# Designing a minibinder against an Imm8 family immunity protein

The surface this binder covers is a patch of strands and loops on an Imm8 family immunity protein from Achromobacter, where aromatic rings lie among acidic side chains. The binder, 94 residues long, meets it mainly with helices 1 and 4. Every structure and every change in binding described here is predicted, and none is measured.

The target sequence: MKVLALKYLGFGNESLNSFAPDHPKNFCLWLDLSIGFLDEDDGDFFQVGICTPTWLAHQVSIRQVVVPRNLLIVEEFCFDVIKKKIEEIIMQSARDSGAESMAALSRYFSWEFDI

The starting binder: GLTDEQKEAIPSIFRKMMKEVFIEDKPAAEKQRLFLKRAQEVHDLFENDLGLEVTPALQAEFDKIMAEAKAADFNDFNAALALRQRLIKLFLTQ

Backbone model:
């Protein structure tokens, strides 16, 4: 089984290590991910939304219906918790082939080539 | 149709662009130069190596993206990323 690795985790130009939203219990952030095999230099680009139940409830009150694609829902912003869950999903998504691995990741993360 | 290697040719260039322009730390002017270089490589590979037709509509949208990229601030990650996504859609939905 090939080993998938998280090669980049960010929010635009900012490292998520030093970033915190103004309202840790009421936010939605779209994170940028590069994921690829450990023995390869490059990876594929993915995006995932991190949001809180408070933020979602407000969106539902405005939009009536929200289709929650590619979202991880957390009670409060915590970088270590978010990163750990992303890495768990990546590890569980490893398959025997690159194509199968990208398809498995696409169940959770928005894949750049899913067009 | 296209072989498996041919199908990966354009995605491979986009992966290189992602690393060079978006992930690696570089001055904005260097990111812009590399973006324009890789975008042109995709266009040329599509037409010359894969033998696919560059329709007038495709060429017009490509030219528009290139003009926007020449005017863009490559310190703006999301603006540059949107331009890249437009290129991906342009060449991989033909």
């Amino acid at each position: 089984m090939k080993v998938l690795a998280l090669k980049y985790l960010g929010f635009g130009n900012e490292s998520l290590n030093s970033f915190a939203p103004d309202h840790p219990k009421n936010f939605c952030l779209w994170l940028d991910l590069s994921i690829g095999f450990l023995d390869e230099d490059d990876g594929d680009f993915f995006q995932v939304g991190i949001c809180t139940p408070t933020w979602l409830a407000h969106q539902v009150s405005i939009r009536q219906v929200v289709v929650p694609r590619n979202l991880l829902i957390v009670e409060e912003f915590c970088f270590d918790v978010i990163k750990k869950k992303i890495e768990e999903i990546i590890m569980q998504s490893a398959r025997d082939s690159g194509a199968e691995s990208m398809a498995a990741l696409s169940r959770y993360f928005s894949w750049e080539f899913d067009i | 149709g296209l072989t498996d290697e041919q199908k990966e040719a354009i995605p491979s260039i986009f992966r290189k662009m992602m690393k060079e322009v978006f992930i690696e730390d570089k001055p904005a002017a260097e990111k812009q130069r590399l973006f324009l270089k890789r975008a042109q490589e995709v266009h040329d590979l599509f037409e010359n190596d894969l033998g696919l037709e560059v329709t007038p509509a495709l060429q017009a949208e490509f030219d528009k993206i290139m003009a926007e990229a020449k005017a863009a601030d490559f310190n703006d990650f999301n603006a540059a990323l949107a331009l890249r996504q437009r290129l991906i859609k342009l060449f991989l939905t033909q």

Each design adds mutations to the running best, which at first is the starting binder. Mutations always refer to the binder.

## Contacts along helices 1 and 4

Is it true that D76S and F77E would impair recognition of the target? It is: predicted recognition suffers greatly, and no reliable pose emerges. The binder's D76, in a loop, only grazes target N13, while F77 on helix 4 rests against target G12 and D32. Glutamate would trade that ring for a negative charge beside an aspartate, a plausible problem, though the two mutations cannot be separated.

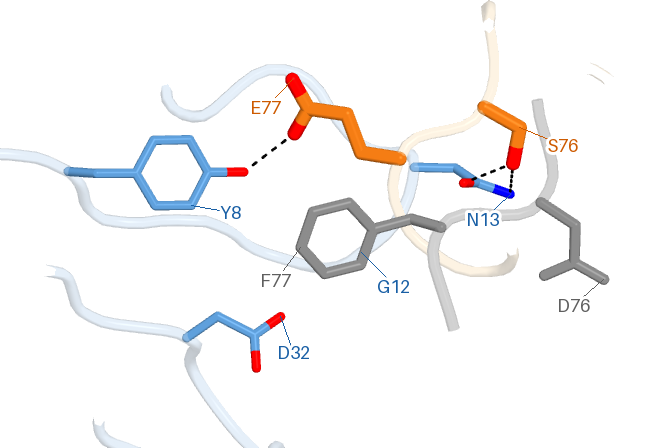
F77E and D76S near target Y8, G12, N13 and D32, with old side chains gray, new ones orange and target residues blue. The close-ups each come from a single predicted structure, whose polar contacts are dashed; the text follows the consensus of the predictions, so the two can differ.

True or false: do K26Y and R84H make a weaker binder? True, it is predicted to be far weaker, with no dependable placement on the target. The binder's loop residue K26 has no lasting contact, but R84 on helix 4 forms a salt bridge with target E112. Histidine is shorter and mostly uncharged, so losing that bridge is the likelier cause.

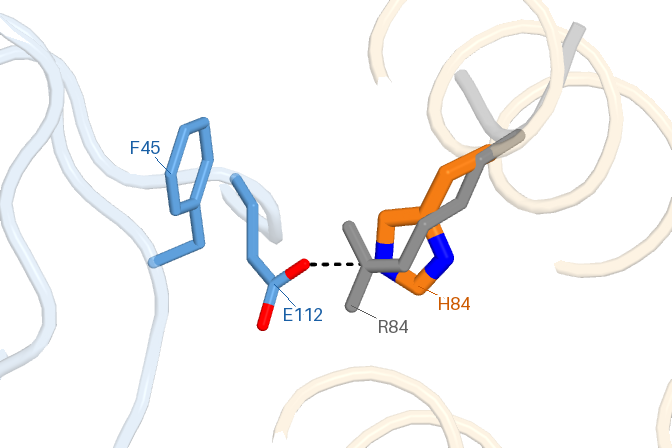
R84H beside target F45 and E112.

Could M18L and I88S cost the binder some of its grip? Yes, the modelled grip loosens greatly, and the pose becomes uncertain. M18 on helix 1 lies against target F45, and I88 on helix 4 against target F113 and I115. Leucine changes the shape of one hydrophobic contact and serine offers little surface for the other, so either could be responsible.

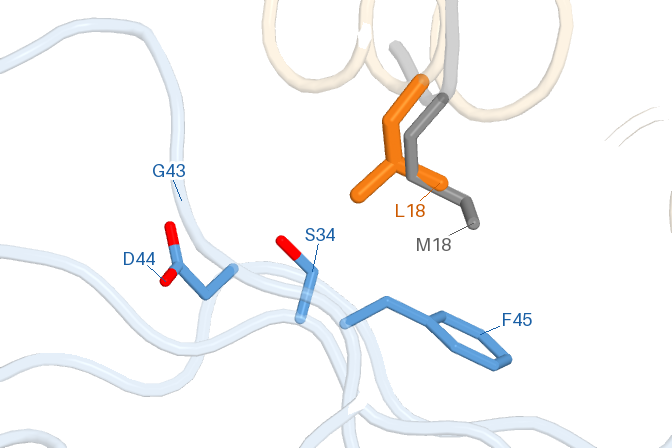
M18L beside target S34, G43, D44 and F45.

## Helix 2 and the edges of the interface

Following R38Y, how does the binder compare with the running best? It is predicted to bind better, and it becomes the new running best. Neither arginine nor tyrosine at this helix 2 position keeps a contact with the target, and the binder's R15 stops leaning on target F113. The contacts do not explain the gain.

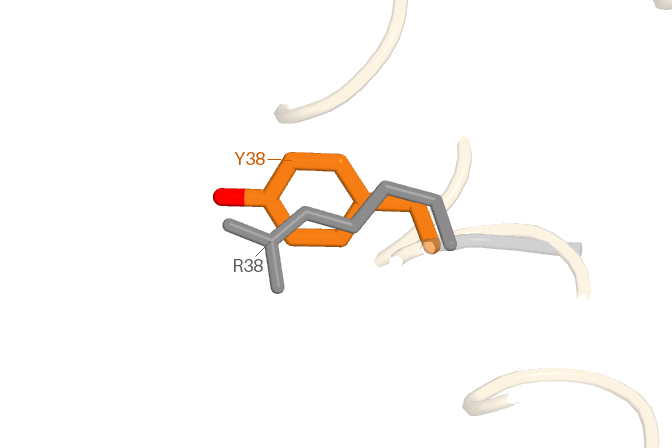
R38Y, with no target residue close enough to be drawn.

Would N75A with L92F be a gain or a loss for binding? A large predicted loss. Loop position 75 keeps its hydrogen bond to target N13, which is made through the backbone. On helix 4, L92 touches target F113, and phenylalanine reaches both F113 and I115, while the binder's T93 loses I115. The larger ring may crowd its neighbor, but an extra contact evidently does not guarantee a better design.

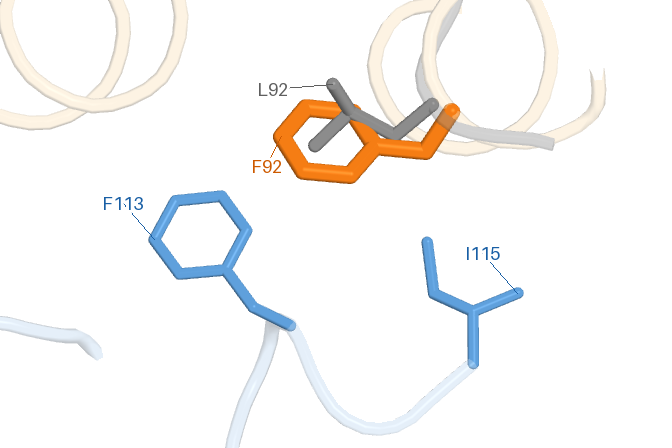
L92F beside target F113 and I115.

Is it fair to say that D76E and L81F would impair recognition? Yes, computed recognition falls sharply. Glutamate gives up the faint touch that D76 has with target N13, and position 81 on helix 4 meets target F45 as either leucine or phenylalanine. Elsewhere, the binder's R15 shifts from target D42 to F113, and its F77 loses a backbone hydrogen bond to N13. The extra bulk may be nudging the binder out of place.

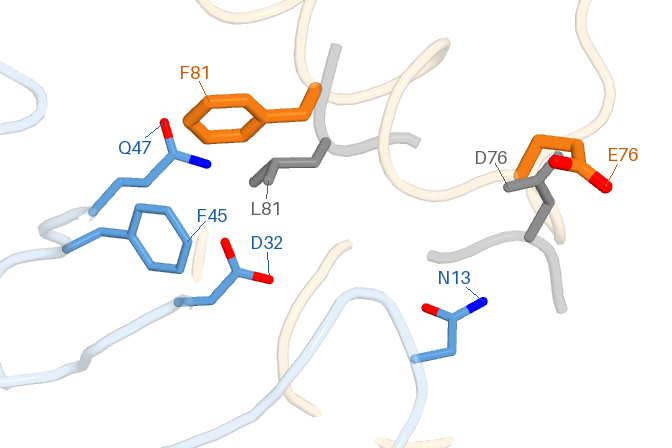
L81F and D76E near target N13, D32, F45 and Q47.

Is it true or false that K16W and Q85S weaken the binder? True, and by a wide predicted margin. K16 on helix 1 only brushes target D42, and Q85 on helix 4 brushes target E112 and I115; neither replacement holds a contact. The binder's R15 again moves from D42 to F113, and its F77 again loses the bond to N13. Even peripheral residues may help set the pose.

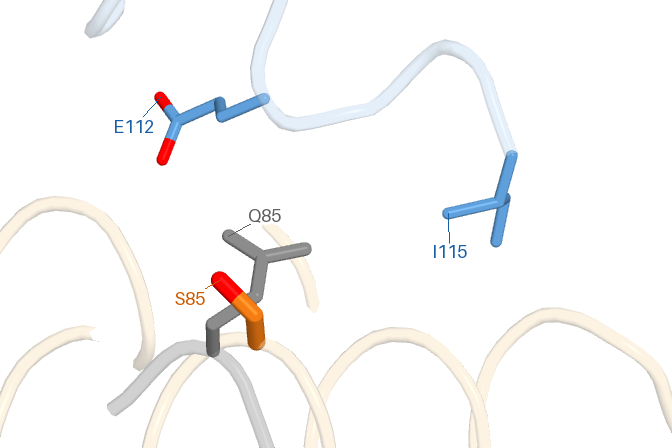
Q85S beside target E112 and I115.

## The two ends of helix 1

Might I23V and L81V loosen the binder's grip? Yes, the expected grip is much looser. The binder's I23 sits against target Y8, whereas valine leaves that ring and just skims target S34. V81 still touches target F45. Each mutation removes one carbon, which suggests that reach matters as well as hydrophobicity.

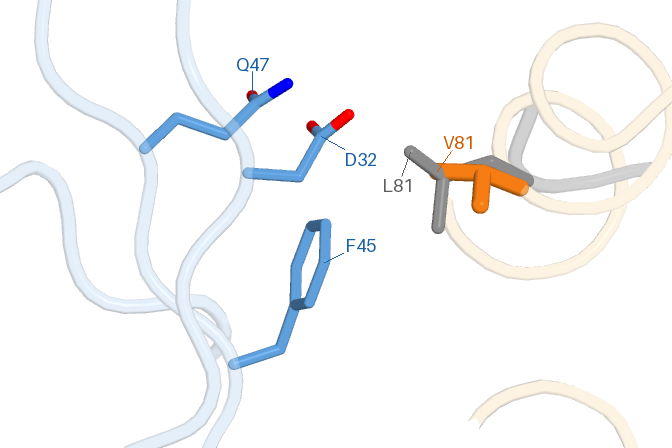
L81V beside target D32, F45 and Q47.

With I23T alone, how does the binder compare with the running best? It is predicted to bind far worse, and no trustworthy pose is found. Threonine is shaped much like valine but carries a polar hydroxyl. Both results fit the idea that target Y8 needs the longer nonpolar side chain of isoleucine, and here the effect belongs to position 23 alone.

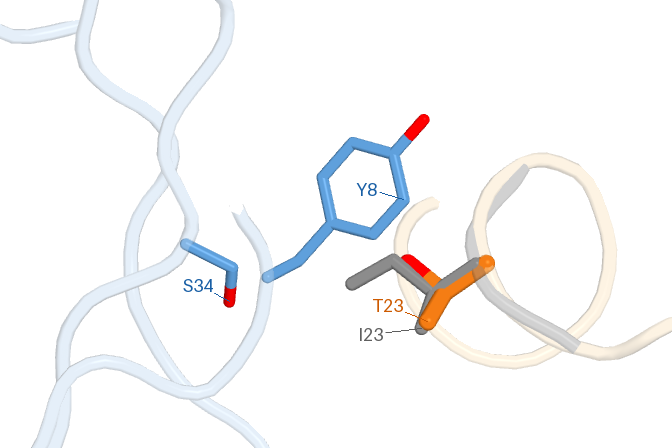
I23T near target Y8 and S34, with the variant laid onto the earlier design's pose.

Would P11K with S12A be a gain or a loss? A predicted gain, and both join R38Y in the running best. Lysine keeps the contact that proline makes with target F113, position 12 stays clear of the target, and the binder's Q85 gains a hydrogen bond to the backbone of target E112. Both new residues favor a helix more than the old ones, and lysine suits an acidic surface, but neither can take the credit alone.

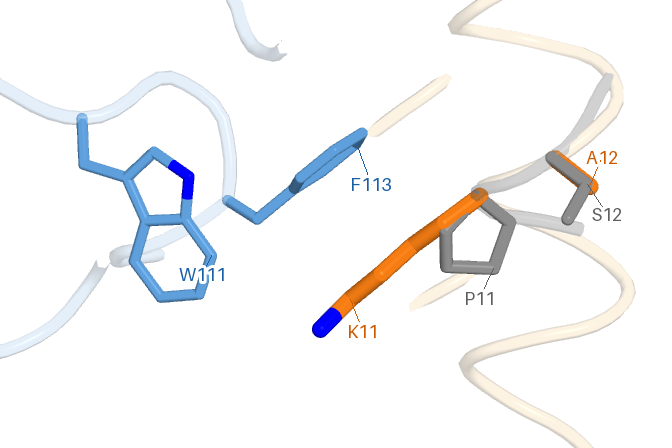
P11K and S12A near target W111 and F113.

## Helix 4 and the loop before it

Is it true that R84Y and L92A would impair recognition? It is, and the modelled drop is large. Tyrosine lies against target E112 and hydrogen bonds to it, but the salt bridge is gone. Alanine loses the contacts L92 now has with target F113 and I115. The binder's Q85 also loses its new hydrogen bond, and its R15 moves from target D42 to F113. The missing charge and the missing hydrophobic surface could both contribute.

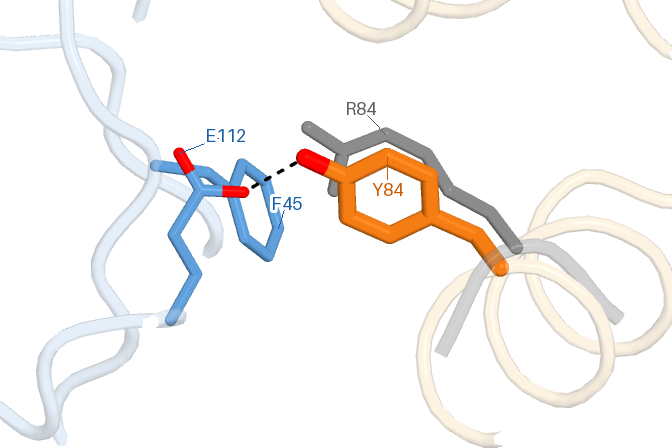
R84Y beside target F45 and E112.

True or false: does N75D make a weaker binder? False; predicted binding barely shifts, and the running best keeps N75. Aspartate makes the same backbone hydrogen bond to target N13. Alanine keeps that bond too, so the earlier loss with N75A and L92F may owe more to L92F, though this is only an inference.

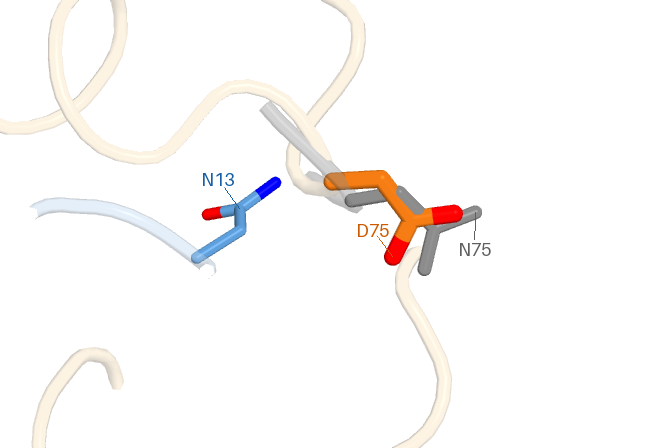
N75D beside target N13.

Could F77Q and R84K cost the binder some grip? Yes, the computed grip loosens. The binder's F77 covers target G12, N13 and D32 and bonds to N13 through the backbone, whereas glutamine only grazes the three. Lysine preserves the salt bridge with target E112, so the missing ring is the more visible explanation.

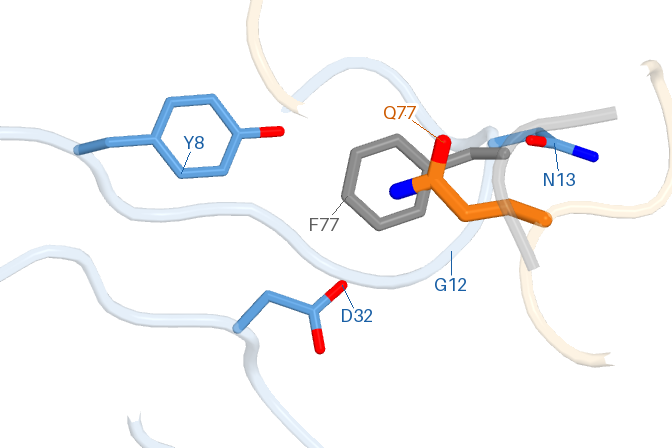
F77Q beside target Y8, G12, N13 and D32.

## Helix 1 and the acidic stretch of the target

Following R15M and F77Q, how does the binder compare with the running best? It is predicted to bind far worse. R15 on helix 1 rests on target D42 and forms a salt bridge with target D44; methionine gives up both and settles on target F113. Q77 now hydrogen bonds to target D32, but lacks the ring's other contacts. The drop exceeds that of the previous F77Q design, which suggests that R15M is costlier than R84K.

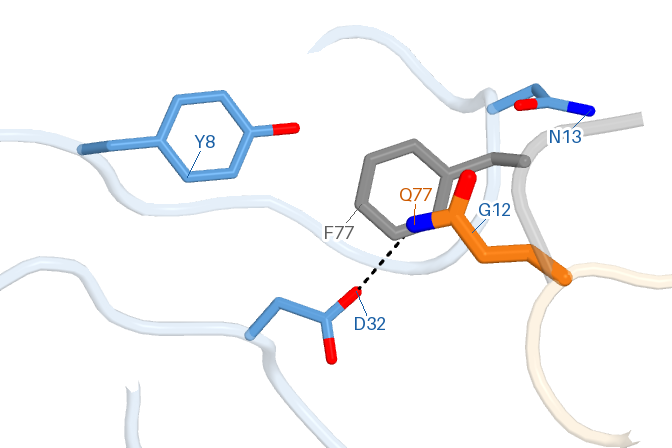
F77Q near target Y8, G12, N13 and D32.

Would R15Y on its own be a gain or a loss? A predicted loss. Tyrosine hydrogen bonds to target D44 and lies against D44 and F113, but the salt bridge and the D42 contact disappear, as does the bond from the binder's F77 to target N13. Together with methionine, this suggests that a neutral side chain is a poor substitute for a positive one beside these aspartates.

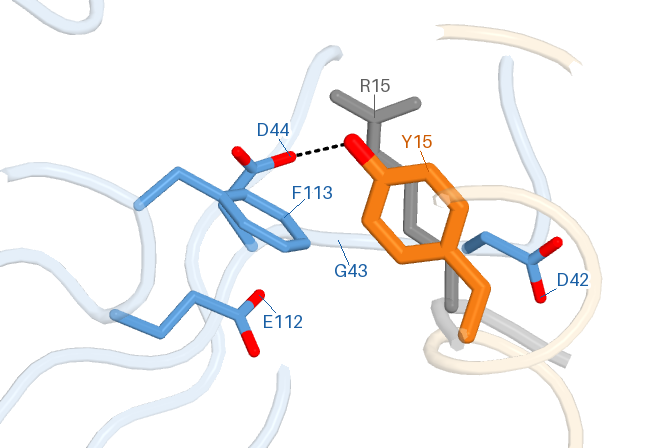
R15Y beside target D42, G43, D44, E112 and F113.

Is it true that K11R and M18Q would impair recognition? No, recognition is predicted to improve, and both enter the running best. Arginine extends the contact at position 11 from target F113 to W111 as well. Glutamine keeps methionine's contact with target F45, touches G43, and adds hydrogen bonds to target S34 and the backbone of G43. Its amide seems to serve polar groups that methionine leaves unpaired, though the credit cannot be divided between the mutations.

Nearby, the binder's K19 gains a salt bridge with target D41, and its F22 and I23 reach target F45. The hydrogen bonds from binder N75 to target N13 and from binder Q85 to target E112 are lost.

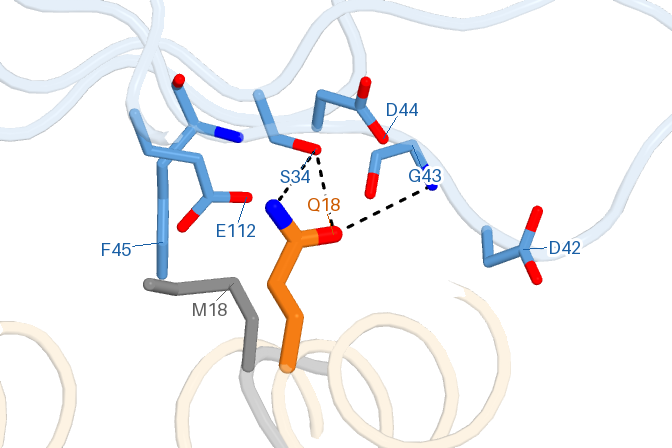
M18Q beside target S34, D42, G43, D44, F45 and E112.

## The interface as a whole

That last design is the best overall. It differs from the start by P11R, S12A, M18Q and R38Y, is predicted to bind far better, and has a confidently modelled interface.

Its sequence: GLTDEQKEAIRAIFRKMQKEVFIEDKPAAEKQRLFLKYAQEVHDLFENDLGLEVTPALQAEFDKIMAEAKAADFNDFNAALALRQRLIKLFLTQ

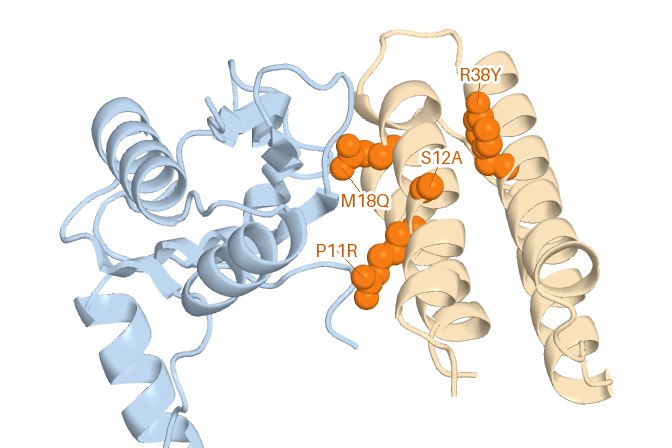
The final complex, with the target pale blue, the binder pale orange and the side chains that differ from the start as orange spheres.

## What this target wants from a binder

The predictions favor nonpolar side chains of well-matched size against the target's rings. The binder's I23 meets target Y8 and F45, its F22 and L81 meet F45, and its F14, I88 and L92 meet F113. An aromatic ring at binder position 77 covers target Y8, G12, D32 and F45, while the stretch from 76 to 78 hydrogen bonds to target N13.

They also favor positive charges facing the target's acids: binder R15 for D44, K19 for D41 and R84 for E112. A long basic side chain at binder position 11 and glutamine at 18 appear helpful, although each arrived with another mutation. Tyrosine at 38 helps for reasons the contacts do not reveal, and position 75 tolerates aspartate.

The clearest things to avoid in these predictions are threonine at binder position 23 and tyrosine at 15, each tested alone. Paired mutations also argue against removing the ring at 77 or the charge at 84, shrinking 88, and making 81 or 92 either larger or smaller.